A tyrosine sits between the proline and the second cysteine of glutaredoxin's Cys-Pro-Tyr-Cys motif, offering a partner both an aromatic face and a hydroxyl. This eukaryotic glutaredoxin was the target for an antibody Fv. All structures and binding effects described here were computed by a structure prediction model, and none was measured at the bench.

Target sequence: MALAKAKEIVASNPIVVFNKSYCPYCVAVKELLRKLGATYKVIELNTESDGSEIQASLKEWTGQHIVPNVFIGGKHIGGCDDN

Starting Fv: VH: QVQLPESGPRLVKPSETLSLTCSVSGESISKSGQIWTWIRQHPGKGLEWIGNINILGLTFYSPSLKTRLTISIDTSKNQFYLRLNSATAADTAVYYCARDRETETDDGISGFIIDVWGQGTTVTVSS VL: DIVMTQSPLSLPVTPGEPASISCRSSQSLLNDDGYSSLDWYLQKPGQSPQLLIYLASYRASGVPDRFSGSGSGTYFTLKISRVEAEDVGVYYCMQTRKLPFTFGQGTKVEIK

Backbone model:
């Protein structure tokens, strides 16, 4: 259920950022995307009722548990040298 | 009892590269959820956050240092590194490595903290 | 960058008396969840900094309850209800709301 939800969100939006509201690294990514004029969808895992399940599903799907977890054009962006 | 000893040359000439190693002991640097951080303390001044790196190699750098700064990680050696090119006297400081991690209060409130610091190593940039 | 300003910069104290240190930020440190990303550290003489308080008011593990933090948004206070000799050192506030993380200038607490 949570994995299917995560995949649907990623498929439906050109850029998706899974974040947490208290995370300064997530703030930095959102500011970069805004400066580039990008349209993006934000999912705040710490305020979603199923946020922990979504986060666990993202780890299973992509290998990345930590936030920010970014998808562009349906593809997972993360790890080193993704600038 | 995680420990974060810093090592590297204590004297660096101007225009040379400042290079430091943080050796993580007491836990694996590959442990999920940790962010490995460099902070420095200038003589007679306060603390300055330099930047950090996570296990996936994602880095965040202080804007004032970004053009000269590289932070890297080697999980096979349980180490992460600081390189600061084109050193000047303004780079003279005590350099700390530190562990940044997510924490949660008993009532479920979350945040990020720097909960483990190395003992610091003094680097002097002088001709 | 968020500028953090501490007051006072030097605080001579008498053991057994209270002490108070303030920290002001140039921008709000409130997260969307209503908590402030403001931490307090103590650097005892010859030691590395150690965490005292996080999220403005939560004591780190092992920190005595004579230390308390308060404040929200742009103004924060660290209080020591009764200063002990082991409390000497330099106290720093630090924000983690936005990168780069920034520290106050430090408040040197010493026995007079």
């Amino acid at each position: 259920m949570a994995l299917a939800k995560a995949k649907e969100i990623v498929a439906s939006n050109p850029i998706v950022v899974f974040n947490k509201s208290y995370c300064p690294y997530c703030v930095a990514v959102k500011e970069l995307l805004r400066k580039l004029g990008a349209t993006y969808k934000v999912i705040e895992l710490n305020t979603e009722s199923d946020g922990s399940e979504i986060q666990a599903s993202l780890k299973e799907w992509t290998g990345q548990h930590i936030v920010p977890n970014v998808f562009i054009g349906g593809k997972h962006i993360g790890g080193c040298d993704d600038n | 009892q995680v420990q974060l000893p810093e090592s590297g040359p204590r004297l660096v000439k101007p225009s040379e590269t400042l290079s430091l190693t943080c050796s993580v002991s007491g836990e694996s640097i590959s442990k999920s959820g940790q962010i490995w951080t460099w902070i420095r303390q200038h003589p007679g001044k306060g603390l300055e956050w330099i930047g950090n790196i996570n296990i996936l190699g994602l880095t965040f750098y202080s804007p004032s240092l970004k053009t000269r700064l590289t932070i890297s990680i080697d999980t096979s050696k349980n180490q992460f590194y600081l390189r600061l090119n084109s050193a000047t006297a303004a780079d003279t400081a005590v350099y700390y490595c530190a562990r940044d991690r997510e924490t949660e209060t008993d009532d479920g409130i979350s945040g990020f903290i720097i909960d483990v610091w190395g003992q610091g190593t003094t680097v002097t940039v002088s001709s | 960058d968020i500028v953090m300003t501490q007051s006072p910069l030097s605080l001579p104290v008498t053991p057994g008396e209270p002490a108070s240190i303030s920290c002001r930020s140039s921008q709000s440190l409130l997260n969307d969840d209503g908590y402030s990303s403001l931490d307090w550290y103590l650097q005892k003489p010859g030691q590395s900094p150690q965490l005292l308080i996080y999220l403005a008011s939560y004591r780190a593990s092992g920190v005595p309850d004579r230390f308390s933090g308060s404040g929200s948004g742009t103004y924060f206070t660290l209080k020591i209800s009764r200063v002990e000799a082991e409390d000497v050192g330099v106290y720093y506030c630090m924000q983690t709301r936005k990168l780069p993380f920034t520290f106050g200038q430090g408040t040197k607490v010493e026995i007079k």

Numbering runs sequentially along each chain, without an antibody numbering scheme. Antibody residues are always marked heavy or light, and unmarked residues belong to the target.

In the starting model, that tyrosine, Y25, lay among heavy I35, heavy F60, heavy F112, light L99 and light F101, and hydrogen-bonded to heavy N52 and heavy D100. CDR-H3 covered Y22, while CDR-H2 reached Q64 and I66. Each variant was built on the best design so far, called the template, and compared with it.

The first variant, light L99M, replaced a CDR-L3 leucine that rested against Y25. Predicted affinity was lower. The model could not place the variant reliably, so no new contacts could be read. Methionine is also hydrophobic, but its flexible chain may have supported the ring less well than branched leucine.

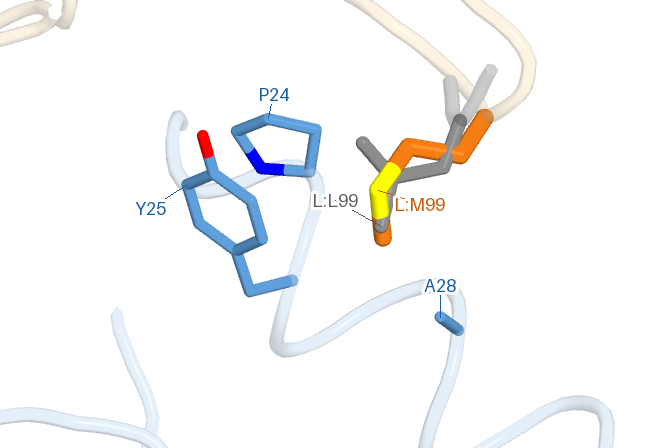
Light L99M beside P24, Y25 and A28, with the old side chain gray, the new one orange and target residues blue. Only one of the repeated predictions is pictured each time, with dashes for its possible hydrogen bonds; some don't hold up in repeat predictions, and the text doesn't count them.

Light S37L changed a CDR-L1 serine that had no consistent contact with the target. The mutation was predicted to impair binding, and the binding mode became uncertain. Contacts offered no explanation, though leucine might have crowded neighboring loops.

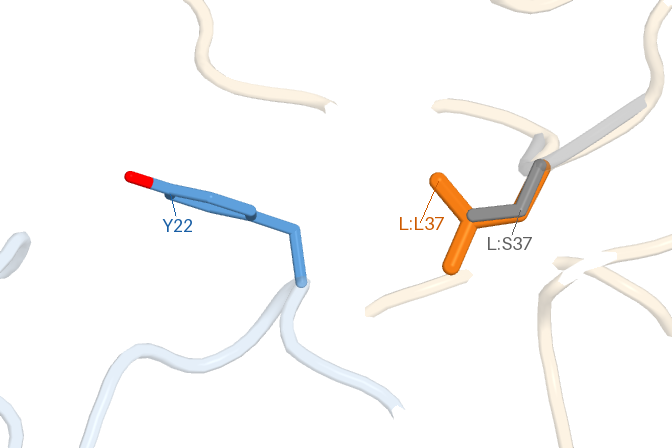
Light S37L near Y22, with the variant laid onto the earlier design's pose.

Heavy G111T added a side chain to a CDR-H3 glycine that grazed Y22. Predicted affinity decreased, and no dependable complex emerged. Threonine branches at its beta carbon and restricts the backbone, which may have disturbed the loop's fit over Y22.

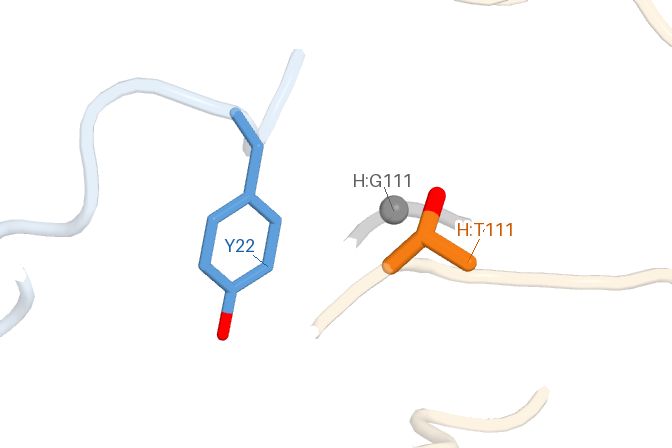
Heavy G111T near Y22.

Heavy S110Y + light F101E altered a serine lying against Y22 and a phenylalanine covering P24 and Y25. The predicted effect was negative, again without a trustworthy pose. Either the added bulk beside Y22 or the charge on a nonpolar patch could have been responsible.

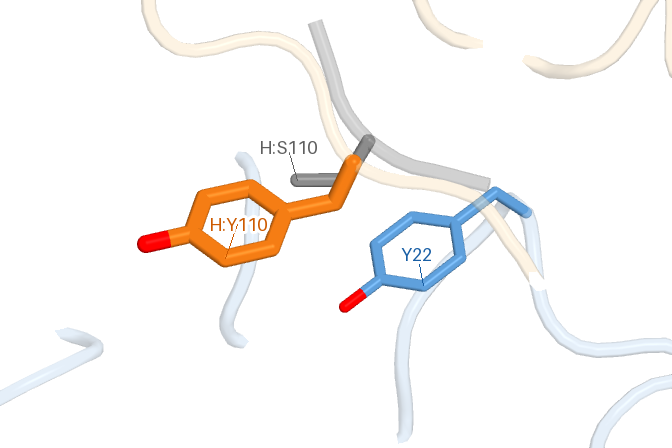
Heavy S110Y beside Y22.

Next came heavy G33D + heavy I35Y + heavy L58M. In CDR-H1, the glycine brushed I66 and the isoleucine leaned on Y25, while the CDR-H2 leucine just reached C80. Predicted affinity was higher, and this variant became the template. Heavy D33 hydrogen-bonded to H65. Heavy Y35 kept contact with Y25, extended to I66 and hydrogen-bonded to the V67 backbone, whereas heavy M58 only skimmed V29, P68 and G78. A firmer hold on the H65 to V67 loop was the likely benefit, though this variant could not apportion credit.

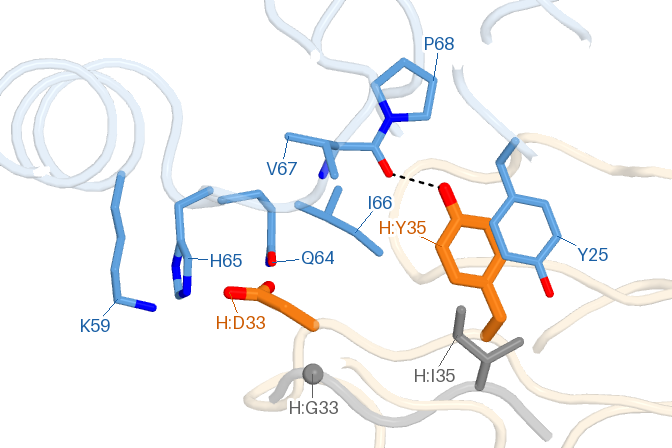
Heavy I35Y + heavy G33D with Y25, H65, I66, V67 and nearby target residues.

Heavy L56E + heavy F60L changed CDR-H2. The leucine had contacted Q64, I66 and H76, with a backbone-to-backbone hydrogen bond to G79, and the phenylalanine had covered Y25, A28 and V29. Predicted affinity fell. Heavy E56 formed a salt bridge with K59 and a hydrogen bond to the H65 backbone, but the G79 bond was gone. Heavy L60 touched Y25 and C80 and no longer A28 or V29. The new polar contacts apparently did not repay those losses.

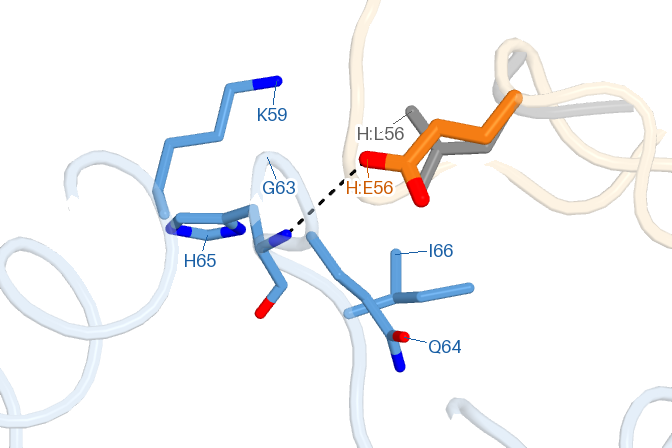
Heavy L56E with K59, Q64, H65 and I66, the old binder laid onto the new pose.

Heavy L56S replaced the same leucine, still against Q64, I66 and H76, on its own. Predicted affinity increased greatly, making this the new template. The serine lay against Q64 and hydrogen-bonded to it, the backbone bond to G79 survived, and light L99 gained contact with A28. A small polar side chain probably let the loop settle more comfortably here than a longer one could.

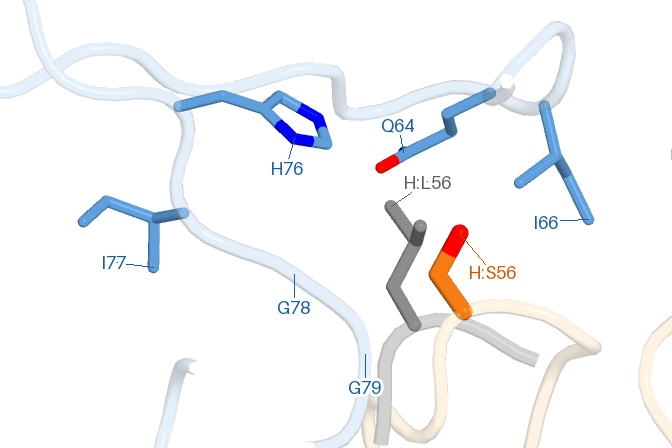
Heavy L56S among Q64, I66, H76, G78 and G79.

Heavy D33G restored the original glycine, removing an aspartate that now touched H65 and I66 and hydrogen-bonded to H65 and the I66 backbone. The reversal was predicted to impair binding. Glycine kept only a glancing contact with I66. This isolated one of the earlier CDR-H1 mutations and showed that the aspartate contributed in the model, probably through its hydrogen bonds.

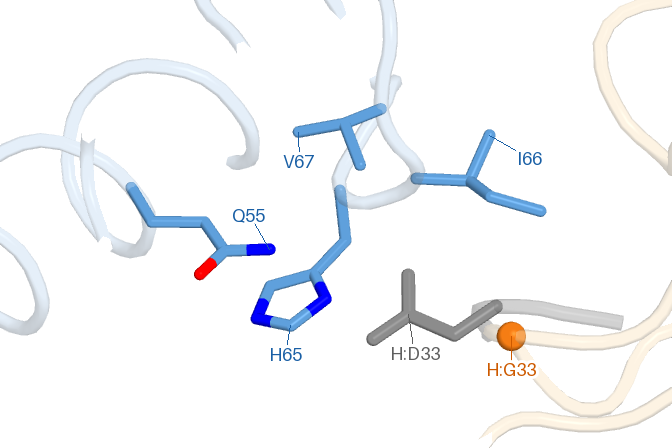
Heavy D33G beside H65, I66 and V67.

Heavy G111A returned to the glycine at the edge of Y22. Predicted affinity was essentially unchanged, and the template stayed. Alanine touched Y22 just as lightly. The position seemed to accept a methyl group more readily than branched threonine, without profiting from it.

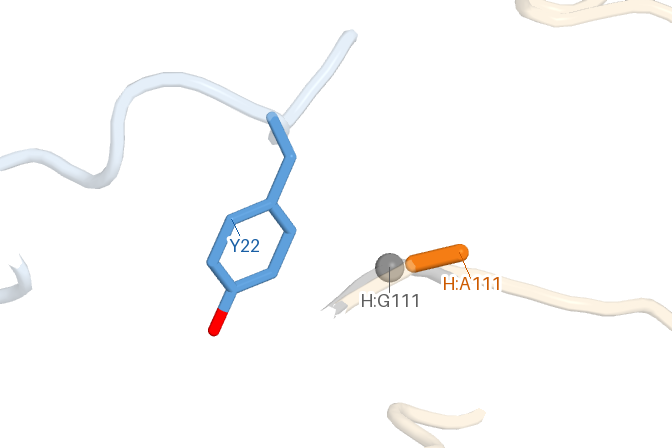
Heavy G111A near Y22.

Heavy E102D + light F101L trimmed two side chains. The CDR-H3 glutamate had lain against K20 and Y22, forming a salt bridge with the former and a hydrogen bond with the latter, and the CDR-L3 phenylalanine had covered P24 and Y25. The predicted effect was positive, and both mutations entered the template. Heavy D102 preserved the salt bridge and hydrogen bond, while light L101 kept P24 but released Y25. Nearby, heavy F112 traded P24 for V67, light L99 picked up P24, and heavy D33 no longer leaned on I66. A less flexible acid, better nonpolar packing, or both may have helped.

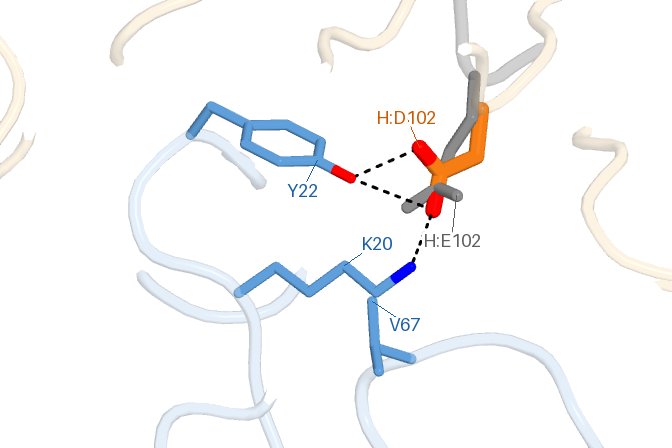
Heavy E102D with K20, Y22 and V67.

Heavy S110G removed the serine side chain resting on Y22. The predicted effect was neutral, so the serine stayed. Glycine hardly reached Y22, and heavy M58 left P68, but heavy D33 regained I66 and heavy S56 met G78. The serine's contact was probably minor or easily offset.

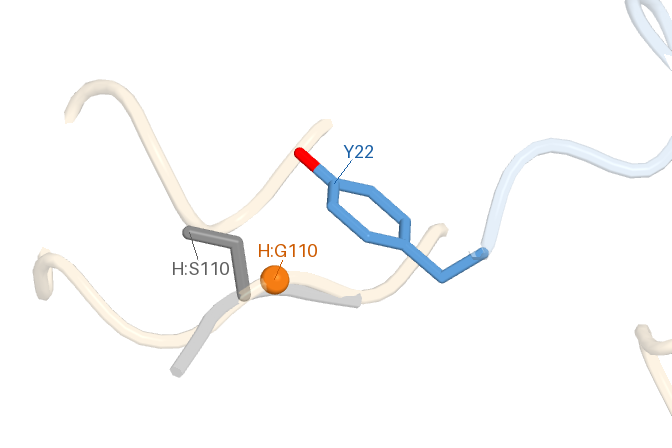
Heavy S110G beside Y22.

Heavy S32Y + heavy D102Y + light R97Y replaced a serine grazing H65, the aspartate engaging K20 and Y22, and an arginine skimming S21, P24 and V27. Predicted affinity was much lower. Heavy Y102 touched K20 but could not form a salt bridge, and the hydrogen bond to Y22 vanished. Heavy Y32 found no stable partner, and light Y97 only brushed P24 and V27. Heavy S110 and heavy F112 also lost Y22, and heavy D33 loosened from H65. Removing the acid was the likeliest cause, although it was not tested alone.

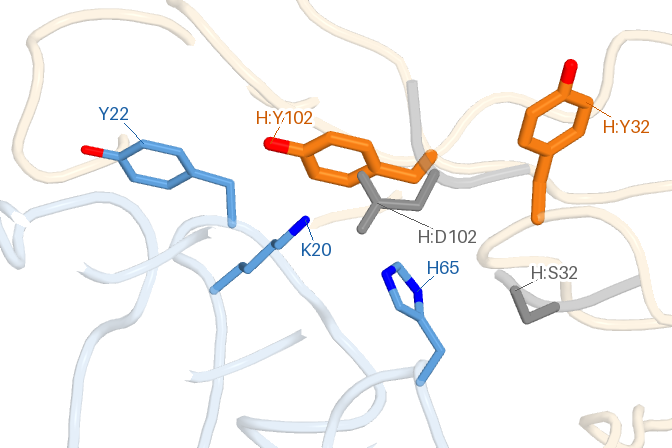
Heavy D102Y + heavy S32Y with K20, Y22 and H65.

Heavy T103I + heavy G111A + light K98Y changed two residues on the fringe of Y22 and a CDR-L3 lysine that formed a salt bridge with E31. Predicted affinity held steady, and none was kept. Heavy I103 and heavy A111 remained marginal to Y22, light Y98 lay against V27, and light N31 lost Y22. The new nonpolar contact may have balanced the lost ion pair.

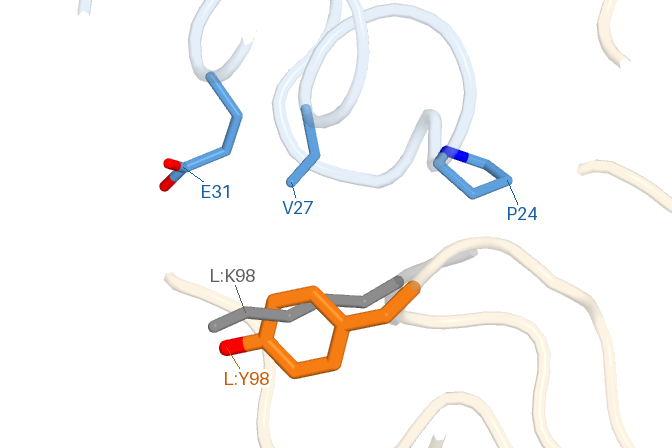
Light K98Y with P24, V27 and E31.

Heavy K31S + heavy R101K + heavy S110G altered two basic residues without lasting target contacts, along with the serine on Y22. The variant was predicted to bind about as well as the template, which was retained. Heavy S31 and heavy K101 remained disengaged, and heavy G110 only grazed Y22. Heavy E104 and the heavy G108 backbone reached N46, but these added contacts brought no apparent net benefit.

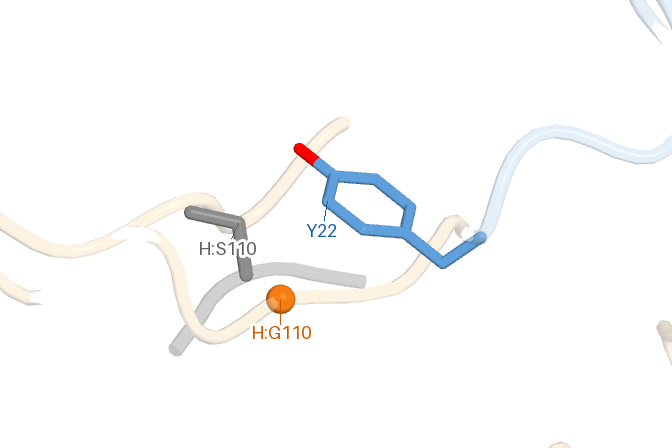
Heavy S110G next to Y22.

Heavy Y35I + heavy S56L + heavy G111V replaced the tyrosine spanning Y25, I66 and the V67 backbone, the serine at Q64 and G79, and the glycine near Y22. Predicted affinity decreased sharply. Heavy I35 reached only Y25. Heavy L56 still touched Q64, but its backbone bond shifted from G79 to C80, and heavy V111 remained peripheral to Y22. Contacts from heavy D33 to H65, heavy M58 to P68 and heavy F112 to V67 also fell away. Each mutation was suspect, since two undid parts of earlier gains and valine is beta-branched like threonine.

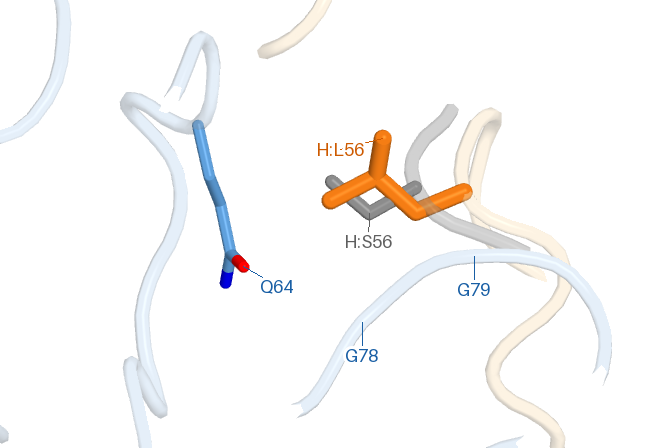
Heavy S56L with Q64, G78 and G79.

Heavy N54L + heavy D102P + light L101F changed a CDR-H2 asparagine against I66, the aspartate at K20 and Y22, and the leucine on P24. The predicted effect was strongly negative. Heavy L54 kept I66 and light F101 covered P24 and Y25, but heavy P102 had no regular target contact. Contacts with Q64, V67 and P68 were lost elsewhere, despite gains at S21, K59 and G78. Loss of the acid again seemed the leading explanation, perhaps compounded by proline distorting CDR-H3.

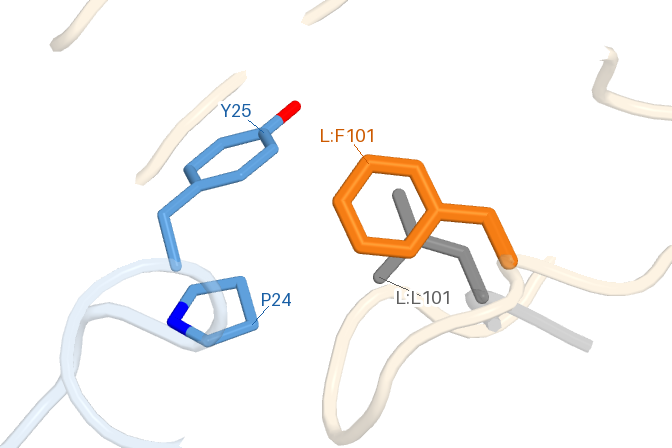
Light L101F beside P24 and Y25.

Light K98Y, now alone, replaced the lysine paired with E31. Predicted affinity showed no real change, and the lysine stayed. The tyrosine again rested on V27, while small contacts shifted elsewhere, including the loss of a hydrogen bond from light D33 to S21. This edge of the site appeared to accept either a salt bridge or aromatic packing.

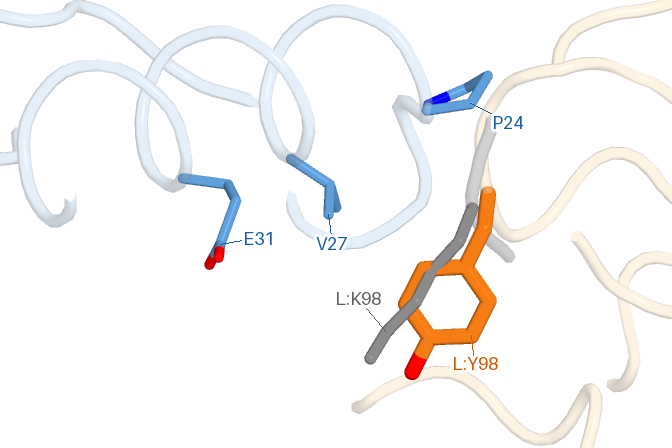
Light K98Y among P24, V27 and E31.

Heavy D100M replaced the CDR-H3 aspartate that hydrogen-bonded to Y25. Predicted affinity was lower. Methionine lay against Y25 without that bond, heavy F112 regained P24, and light D33 lost its bond to S21. The Y25 hydroxyl probably needed a polar partner more than its ring needed extra cover.

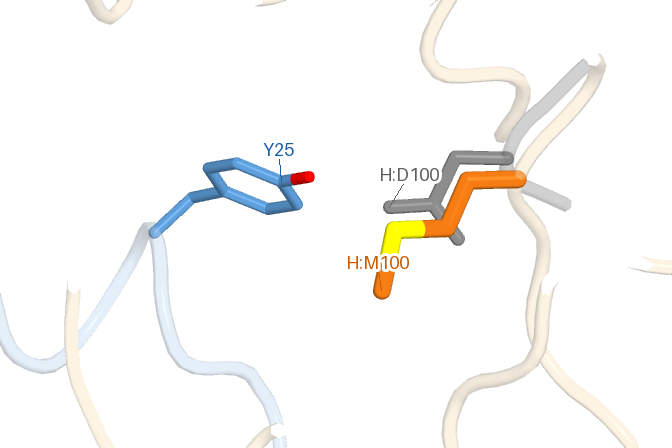
Heavy D100M beside Y25.

The best design overall therefore carried heavy G33D + heavy I35Y + heavy L56S + heavy L58M + heavy E102D + light F101L. Its interface was modelled with confidence, and its predicted affinity was far higher than that of the starting Fv.

Final Fv: VH: QVQLPESGPRLVKPSETLSLTCSVSGESISKSDQYWTWIRQHPGKGLEWIGNINISGMTFYSPSLKTRLTISIDTSKNQFYLRLNSATAADTAVYYCARDRDTETDDGISGFIIDVWGQGTTVTVSS VL: DIVMTQSPLSLPVTPGEPASISCRSSQSLLNDDGYSSLDWYLQKPGQSPQLLIYLASYRASGVPDRFSGSGSGTYFTLKISRVEAEDVGVYYCMQTRKLPLTFGQGTKVEIK

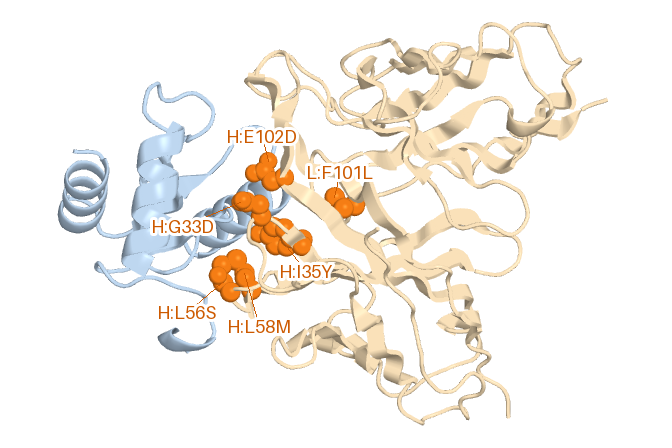
The final complex, with the target pale blue, the antibody pale orange and side chains that differ from the start as orange spheres.

The predictions favored a binder that surrounded Y25 with both nonpolar and polar partners: leucine at light 99, phenylalanines at heavy 60 and heavy 112, and hydrogen bonds from heavy N52 and heavy D100. On one flank, K20 and Y22 were best served by an acid at heavy 102, with aspartate there and leucine at light 101 preferred as a pair. On the other, the Q64 to V67 loop suited a small polar serine at heavy 56, an aspartate at heavy 33 and, with less direct evidence, a tyrosine at heavy 35.

There was latitude at light 98 for lysine or tyrosine, at heavy 110 for serine or glycine, and at heavy 111 for glycine or alanine. The predictions argued against removing the acids at heavy 33, heavy 100 and heavy 102, against long side chains at heavy 56, and against beta-branching at heavy 111. They also disfavored leucine at light 37, methionine at light 99 and, more tentatively, a charge against P24 and Y25.